Design review of a minibinder against Streptomyces antibioticus cyp18

Target, the peptidyl-prolyl cis-trans isomerase cyp18: STVELNTSAGRIVLELNDAEAPKTVENFLAYVRSGHYDGTIFHRVISDFMIQGGGFTPDMQQKSTLAPIQNEADNGLRNDNYTVAMARTNDPHSATAQFFINVKDNAFLNHTSKTPNGWGYAVFGRVTEGQDVVDAIKGVKTGSSRGHQDVPVQPVVIESAKILG

Starting binder, 90 residues: MKKHKFKSKENEKLFKEAFELHKKIVERSKEKGQKKKAIITEKEAKKLEELLDKLSSKDKIALYEEMKKEDPDYIEGFNELFARKFRKDQ

Predicted complex (target, then binder):
């Protein structure tokens, strides 16, 4: 499956790993089809790490989500540069809507064991178009907002997300 | 630390302290015959976590990259500690 993110910084196209991360892809596409990501922001941006979005509006209000999904990080995919993975809490099986795009090879996020500290973060896709857009986003000015760190000073908005086929 | 900029002298001191702790851990691990995995004691893990808690997200990332550059064969032993700290920044 392929998803287009039309952002205020430009267009990003994601190719998803339907075979390796089927539950994660199904979950992500459900949020795309419902319009969940439309109007959300990349609310956490760390220039040598990742850009994270899909959970908050520009005023830093968290949107409601579907039930959490099982962590598929044991699928053999790595958190390499320009891959897309699910954000979560300390519970390995807590991912819902938020995702991040790696902007570096982040091996410390990879699955090493089925324990709370070793589960890692489930990669479910990669950026195939708009890597330059991702690079622009990772470099924006950030600060604190409403108790959150690393928040872009000027919101980077996902204006729409849609399935391309 | 090429091109990494600290917010304050205190942050730079904390960064250097954490980096030096990592070097001690790796050196001891090498002396004990470990080839690819740092052996981190409970006391050392607690101290490193304490230092990481005081560093910004950018400083933590820079620290990890400096540690990987200095001792690439041993960096995997620190992955769990860093992953835990990035989850807490969410």
């Amino acid at each position: 499956s392929t998803v287009e993110l039309n952002t205020s910084a430009g267009r990003i196209v994601l190719e998803l790993n339907d075979a390796e991360a089927p539950k994660t892809v199904e979950n992500f596409l459900a949020y795309v089809r419902s319009g969940h990501y439309d109007g959300t922001i990349f609310h956490r941006v760390i220039s040598d790490f990742m850009i994270q979005g899909g959970g908050f509006t520009p005023d830093m209000q968290q949107k409601s989500t579907l039930a959490p999904i099982q962590n598929e990080a044991d699928n053999g995919l790595r958190n390499d540069n320009y891959t897309v993975a699910m954000a979560r809490t300390n519970d390995p099986h807590s991912a819902t809507a938020q995702f991040f795009i790696n902007v570096k090879d982040n091996a410390f996020l990879n699955h090493t064991s089925k324990t709370p500290n070793g589960w890692g973060y489930a990669v479910f896709g990669r950026v195939t178009e708009g890597q330059d857009v991702v690079d622009a986003i990772k470099g924006v000015k950030t600060g604190s907002s409403r108790g959150h760190q690393d928040v872009p000073v000027q919101p980077v908005v996902i204006e729409s997300a849609k399935i391309l086929g | 630390m090429k091109k990494h900029k600290f917010k304050s002298k205190e942050n730079e001191k904390l960064f250097k302290e954490a980096f030096e702790l990592h070097k001690k851990i790796v050196e001891r691990s090498k002396e004990k015959g470990q080839k690819k995995k740092a052996i981190i004691t409970e006391k050392e893990a607690k101290k490193l976590e304490e230092l990481l808690d005081k560093l910004s997200s950018k400083d933590k990332i820079a620290l990890y990259e400096e540690m990987k550059k200095e001792d690439p064969d041993y960096i995997e032993g620190f992955n769990e500690l860093f992953a835990r700290k990035f989850r807490k920044d969410q």

The site combined the target's aromatic F49 and F108 with polar and charged neighbours, and the binder met it with helices 3 and 4. Binder I61, Y64, N79, A83 and F86 gathered around target F108, with I61 and F86 also reaching target F49. Binder S57 hydrogen-bonded to target D150, binder E65 formed a salt bridge with target K104, and binder E80 and R84 lay against target N117. All structures and binding effects here were computed, not measured, and may be mistaken.

Each mutant was compared with the reference, the best design up to that point. Swaps always name binder residues.

The first mutant, D71F with D89I, scored below the starting design. Binder D71 had made no lasting contact from its loop, and D89 on helix 4 had only grazed target R44. The mutant could not be placed reliably, so contacts did not explain the cost of trading these acids for hydrophobic residues.

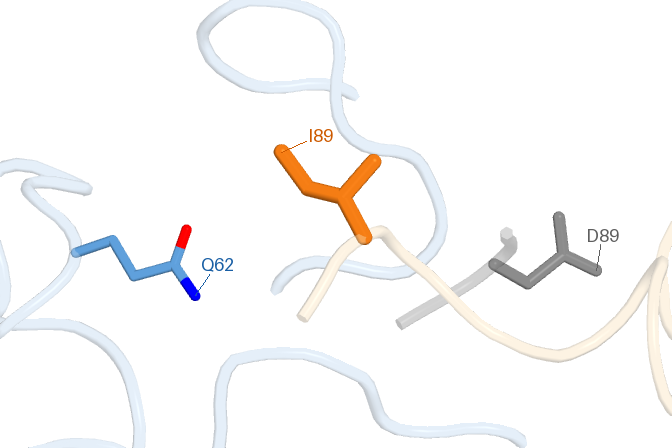
D89I near target Q62, with the old side chain in gray, the new one in orange and the target in blue. Each close-up shows one of several predicted models, with close polar atoms joined by dashes; the text goes by what most predictions agree on, which may be fewer bonds.

Combining H22F, E65H and N79F was predicted to strengthen binding. On helix 4, asparagine 79 had touched target F108, whereas phenylalanine covered both A107 and F108, and binder F82 also came against that ring. A larger nonpolar face plausibly suited this patch. On helix 3, H65 gave up the salt bridge to target K104 and just brushed target D48, while binder position 22 stayed out of contact. No swap could be credited alone, and all three entered the reference.

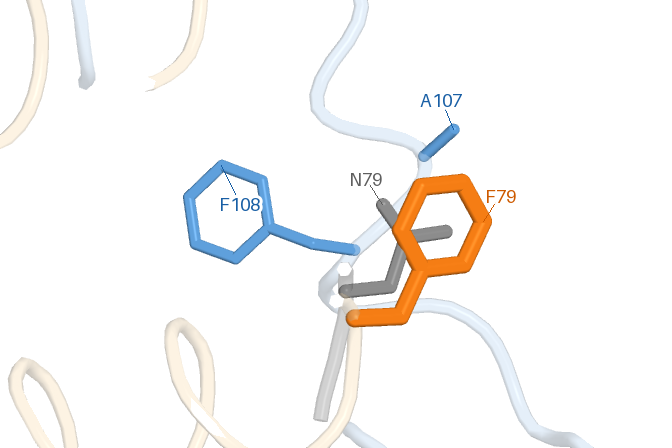
N79F beside target A107 and F108.

With L14V and Q90L, predicted affinity rose sharply. Binder position 14 had no steady contact in either form. The terminal glutamine had rested on target A87 and R88, hydrogen-bonding to the backbone of R88 and T89. Leucine instead settled among target F49, M50, F100, L109 and Y121, with a backbone-to-backbone hydrogen bond to target R88. Burying a nonpolar side chain in this hydrophobic pocket was the likeliest source of the gain. Binder S57 also switched its hydrogen bond from target D150 to R44. Both swaps were carried forward.

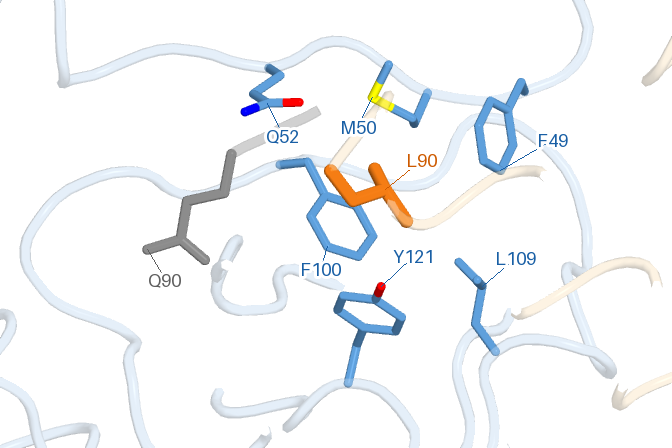
Q90L with target F49, M50, Q52, F100, L109 and Y121.

The pair S57Y and R87H scored far below the reference. Binder S57 had bonded to target R44, and binder R87 had lain on target N90 while bonding to N117. Tyrosine may have been too bulky and histidine too short, but no dependable structure emerged to support either idea.

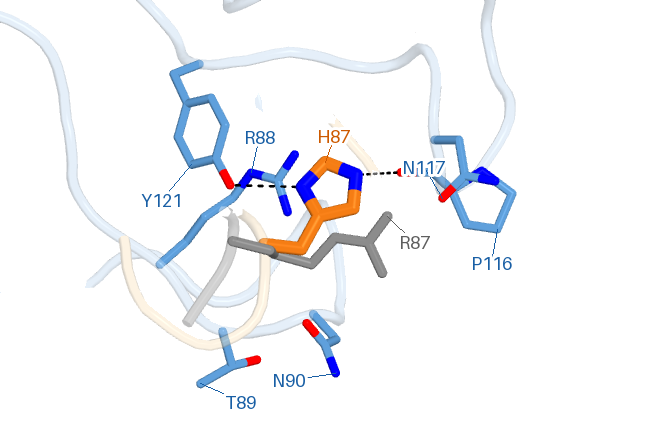
R87H with target R88, T89, N90, P116, N117 and Y121.

A mutant carrying S57D, F79N and R84K underperformed in silico. Binder D57 formed a salt bridge with target R44 but also sat near the like charge of target D150, which may have offset the benefit. Binder N79 lost target A107, and binder F82 left target F108, thinning the nonpolar contact. Binder K84 lay against target N117 as arginine had. The reference stood.

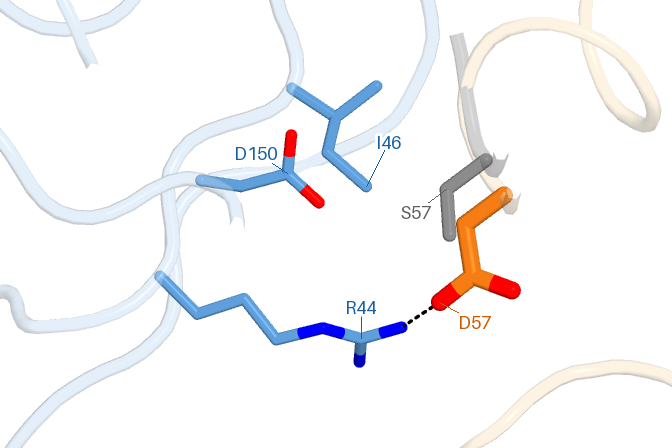
S57D beside target R44, I46 and D150.

Q34L, D71A and F86M together left predicted affinity about level. Binder loop positions 34 and 71 had no steady target partner before or after. On helix 4, methionine 86 met target F49 and F108 just as phenylalanine had, suggesting that a long, flexible hydrophobic chain could stand in for the ring. The swaps were not kept.

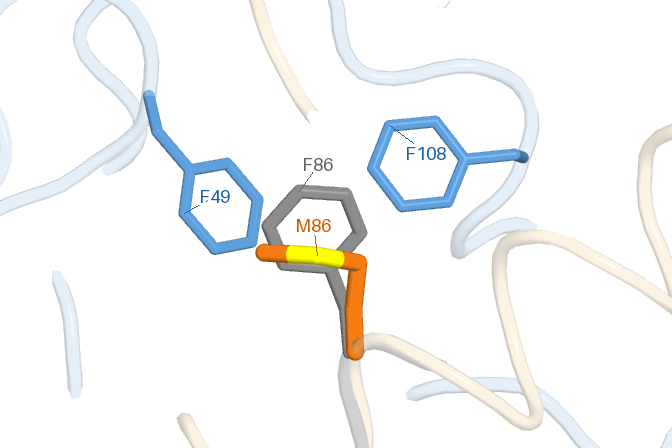
F86M beside target F49 and F108.

The mutant with A45Q, L48F and R84K outperformed the reference in silico. Binder positions 45 and 48, on helix 2, stayed clear of the target, and lysine 84 preserved the contact with target N117. Elsewhere, binder E80 reached target G118 and binder R87 gained a hydrogen bond to target N90. Both had also appeared in the preceding mutant without benefit, so the contacts did not readily explain the improvement. This became the new reference.

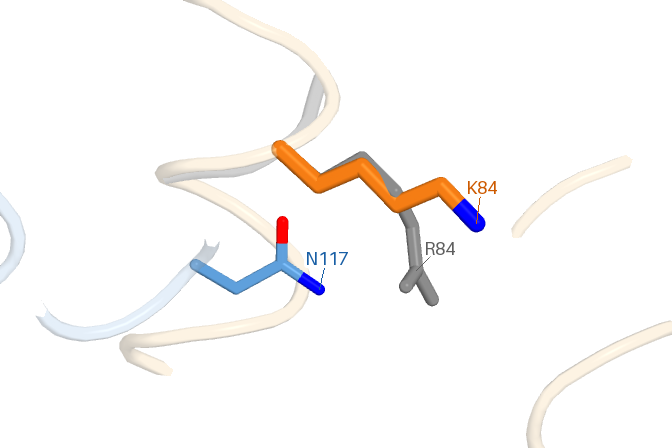
R84K beside target N117.

Reverting three positions with F79N, K84R and L90Q was predicted to weaken binding greatly. Binder Q90 left the hydrophobic pocket for target R88, T89 and T96, and binder N79 no longer covered target A107. Binder R84 hydrogen-bonded to target N117, while binder H65 lost the contacts it had by then made with target D48 and K104. The new polar contacts apparently could not replace the lost nonpolar burial.

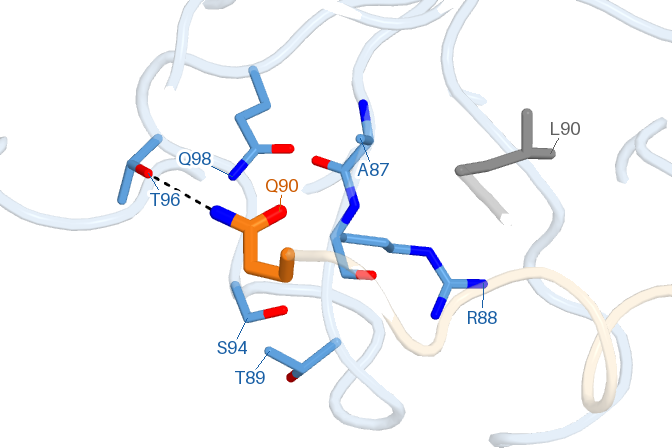
L90Q with target A87, R88, T89, S94, T96 and Q98.

With F48L, F79N and L90Q, predicted affinity fell steeply. Binder position 48 remained off the interface, and binder N79 touched only target F108. The terminal glutamine again lay outside the pocket, bonding to target T96 and the backbone of target A87 and S94. Binder K84 was retained this time, which pointed to the swaps shared with the previous mutant.

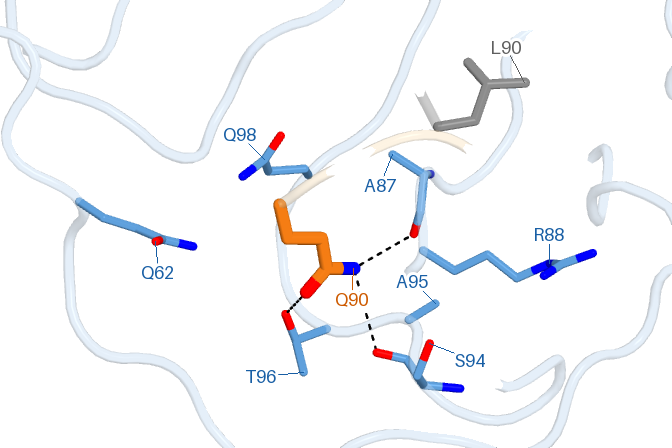
L90Q with target Q62, A87, R88, S94, A95, T96 and Q98.

The aromatic swaps Y64W and F79Y scored below the reference. Binder W64, on helix 3, still met target F108, and binder Y79 still covered target A107 and F108. However, binder I61 lost target D48 and binder R87 lost target N90, although binder K58 gained a salt bridge to target D150. The larger side chains may have nudged the helices into a poorer fit.

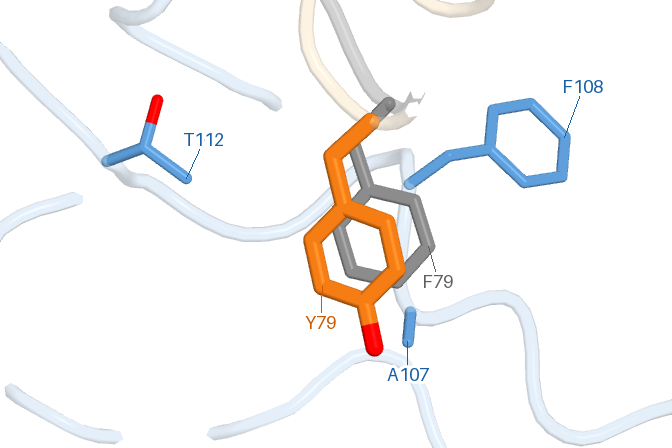
F79Y beside target A107, F108 and T112.

K84Q with D89W underperformed by a wide margin in silico. In the reference, binder D89 formed a salt bridge with target R44, despite lying near target D150. Tryptophan gave that up, leaning on target H148 and making a backbone hydrogen bond to target Q52. Binder Q84 moved from target N117 to N90, and binder I61 came off target F108. Either the lost charge pair or the wider rearrangement could have been responsible.

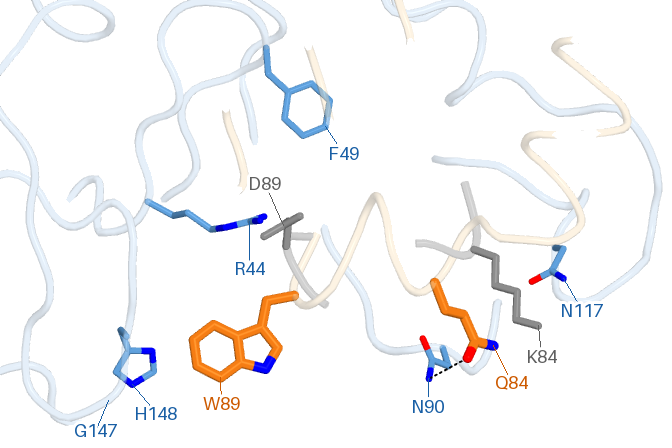
D89W and K84Q with target R44, F49, N90, N117, G147 and H148.

For F79Q, F86I and D89N, the prediction was much weaker binding. Binder Q79 still lay on target A107 and F108, adding a hydrogen bond to the A107 backbone, and binder I86 still met target F49 and F108. Binder N89 exchanged the salt bridge with target R44 for a backbone hydrogen bond, and binder L90 lost target F49. Keeping similar neighbours was seemingly not enough once the rings and the charge were gone.

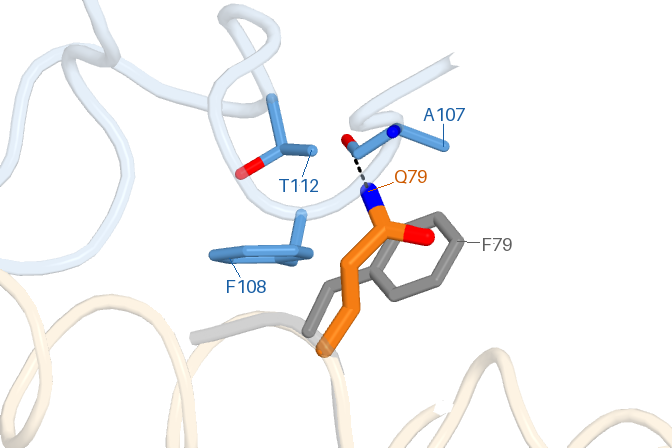
F79Q beside target A107, F108 and T112.

F79N and L90Q, with no other swap, scored far below the reference. Binder N79 lost target A107, binder Q90 abandoned the pocket and only skimmed target T89, and the binder shifted on the target. This pair was thus sufficient for a large loss like those seen when it came with K84R or F48L, though the share of each swap stayed unresolved.

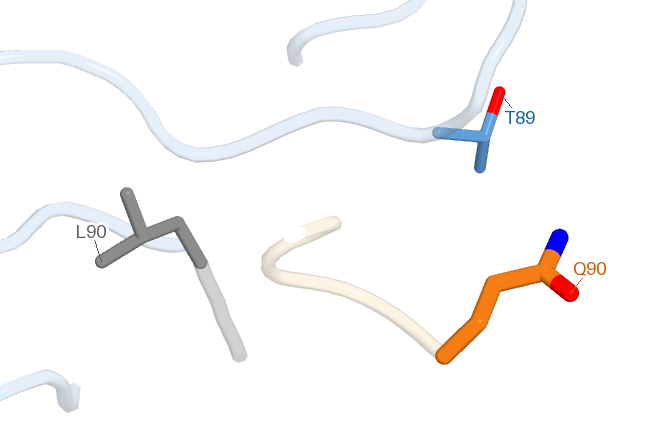
L90Q near target T89.

Introducing Y64M, F79V and F86K made predicted affinity fall heavily. All three original rings had pressed on target F108, with binder F86 also against target F49. The mutant had no reliable modelled placement, so it was only an inference that stripping these rings and putting a charge beside a hydrophobic surface undid the patch.

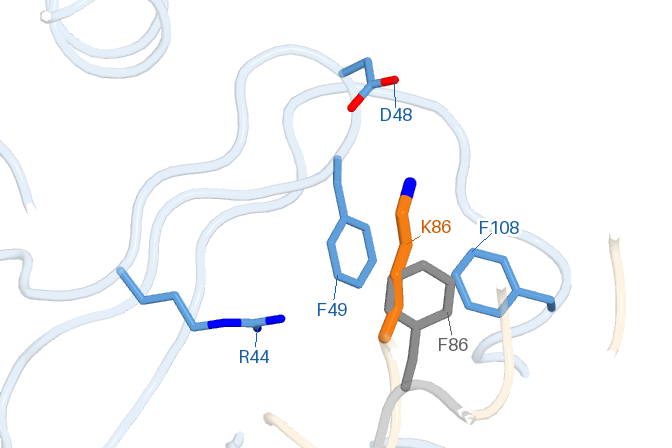
F86K with target R44, D48, F49 and F108.

The combination of S56T, F79N and F86L was predicted to weaken binding substantially. Binder loop position 56 made no steady contact either way. Binder L86 kept target F49 and F108 and added a backbone hydrogen bond to target R44, but binder N79 lost target A107 and binder K84 left target N117. The result matched the other F79N mutants, though the smaller side chain at binder position 86 may have contributed.

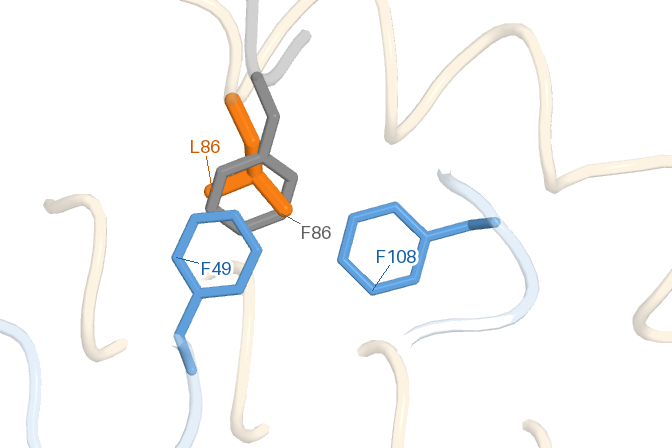
F86L beside target F49 and F108.

A mutant bearing K58L, H65Q and L90W greatly underperformed in silico. Binder K58 had scarcely reached target I46, while binder H65 had bonded to the backbone of target D48 and rested on K104. Tryptophan may have been too large for the pocket that held leucine, but without a trustworthy structure that could not be separated from the helix 3 swaps.

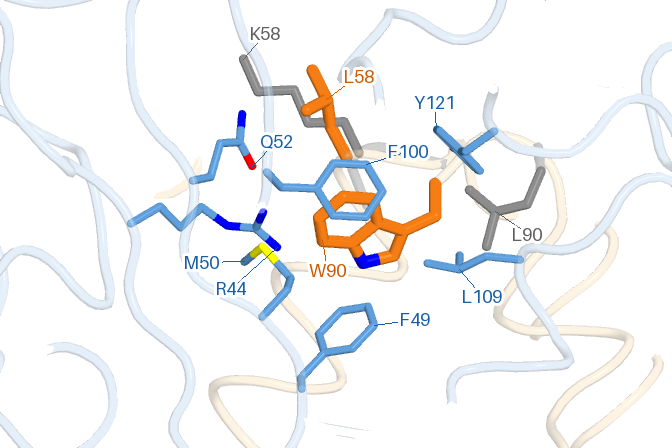
L90W and K58L with target R44, F49, M50, Q52, F100, L109 and Y121.

The best design overall was the reference established by A45Q, L48F and R84K, which also carried L14V, H22F, E65H, N79F and Q90L. It scored far above the starting binder, and its interface was predicted with moderate confidence.

Its sequence: MKKHKFKSKENEKVFKEAFELFKKIVERSKEKGQKKKAIITEKEQKKFEELLDKLSSKDKIALYHEMKKEDPDYIEGFFELFAKKFRKDL

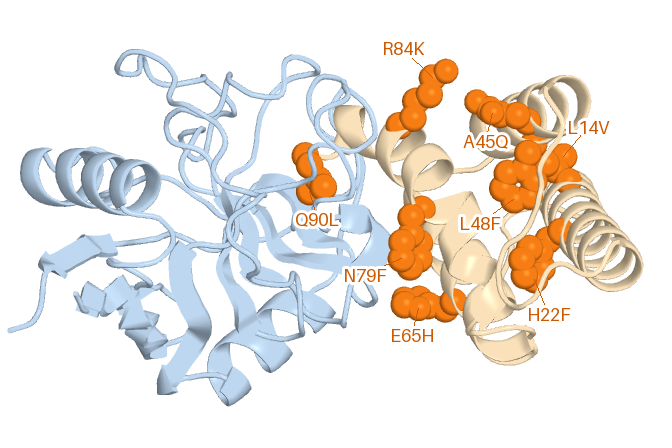
The whole final complex, with the target in pale blue, the binder in pale orange and side chains that differ from the start as orange spheres.

The predictions favored a binder that covered two hydrophobic features of cyp18, although every swap was tested in company. One was the pocket of target F49, M50, F100, L109 and Y121, best served by leucine at binder position 90. The other was the surface around target F108, enclosed by binder I61, Y64, F79, F82 and F86. Phenylalanine fared best at binder position 79, and either phenylalanine or methionine suited position 86. Around this core, the favored design had a small hydrogen-bonding S57 and an acidic D89 facing target R44, H65 against target D48 and K104, and long polar side chains at binder positions 80, 84 and 87 along target N90 and the T112 to G118 loop.

The predictions disfavored mutants with glutamine or tryptophan at binder position 90, a smaller or more polar residue at 79, or no acid at 89. Mutants with isoleucine, leucine or lysine at 86, or with replacements for S57 or Y64, also lost ground, though accompanying swaps could account for that. Above all, they favored keeping well-fitted nonpolar contact over trading it for extra hydrogen bonds.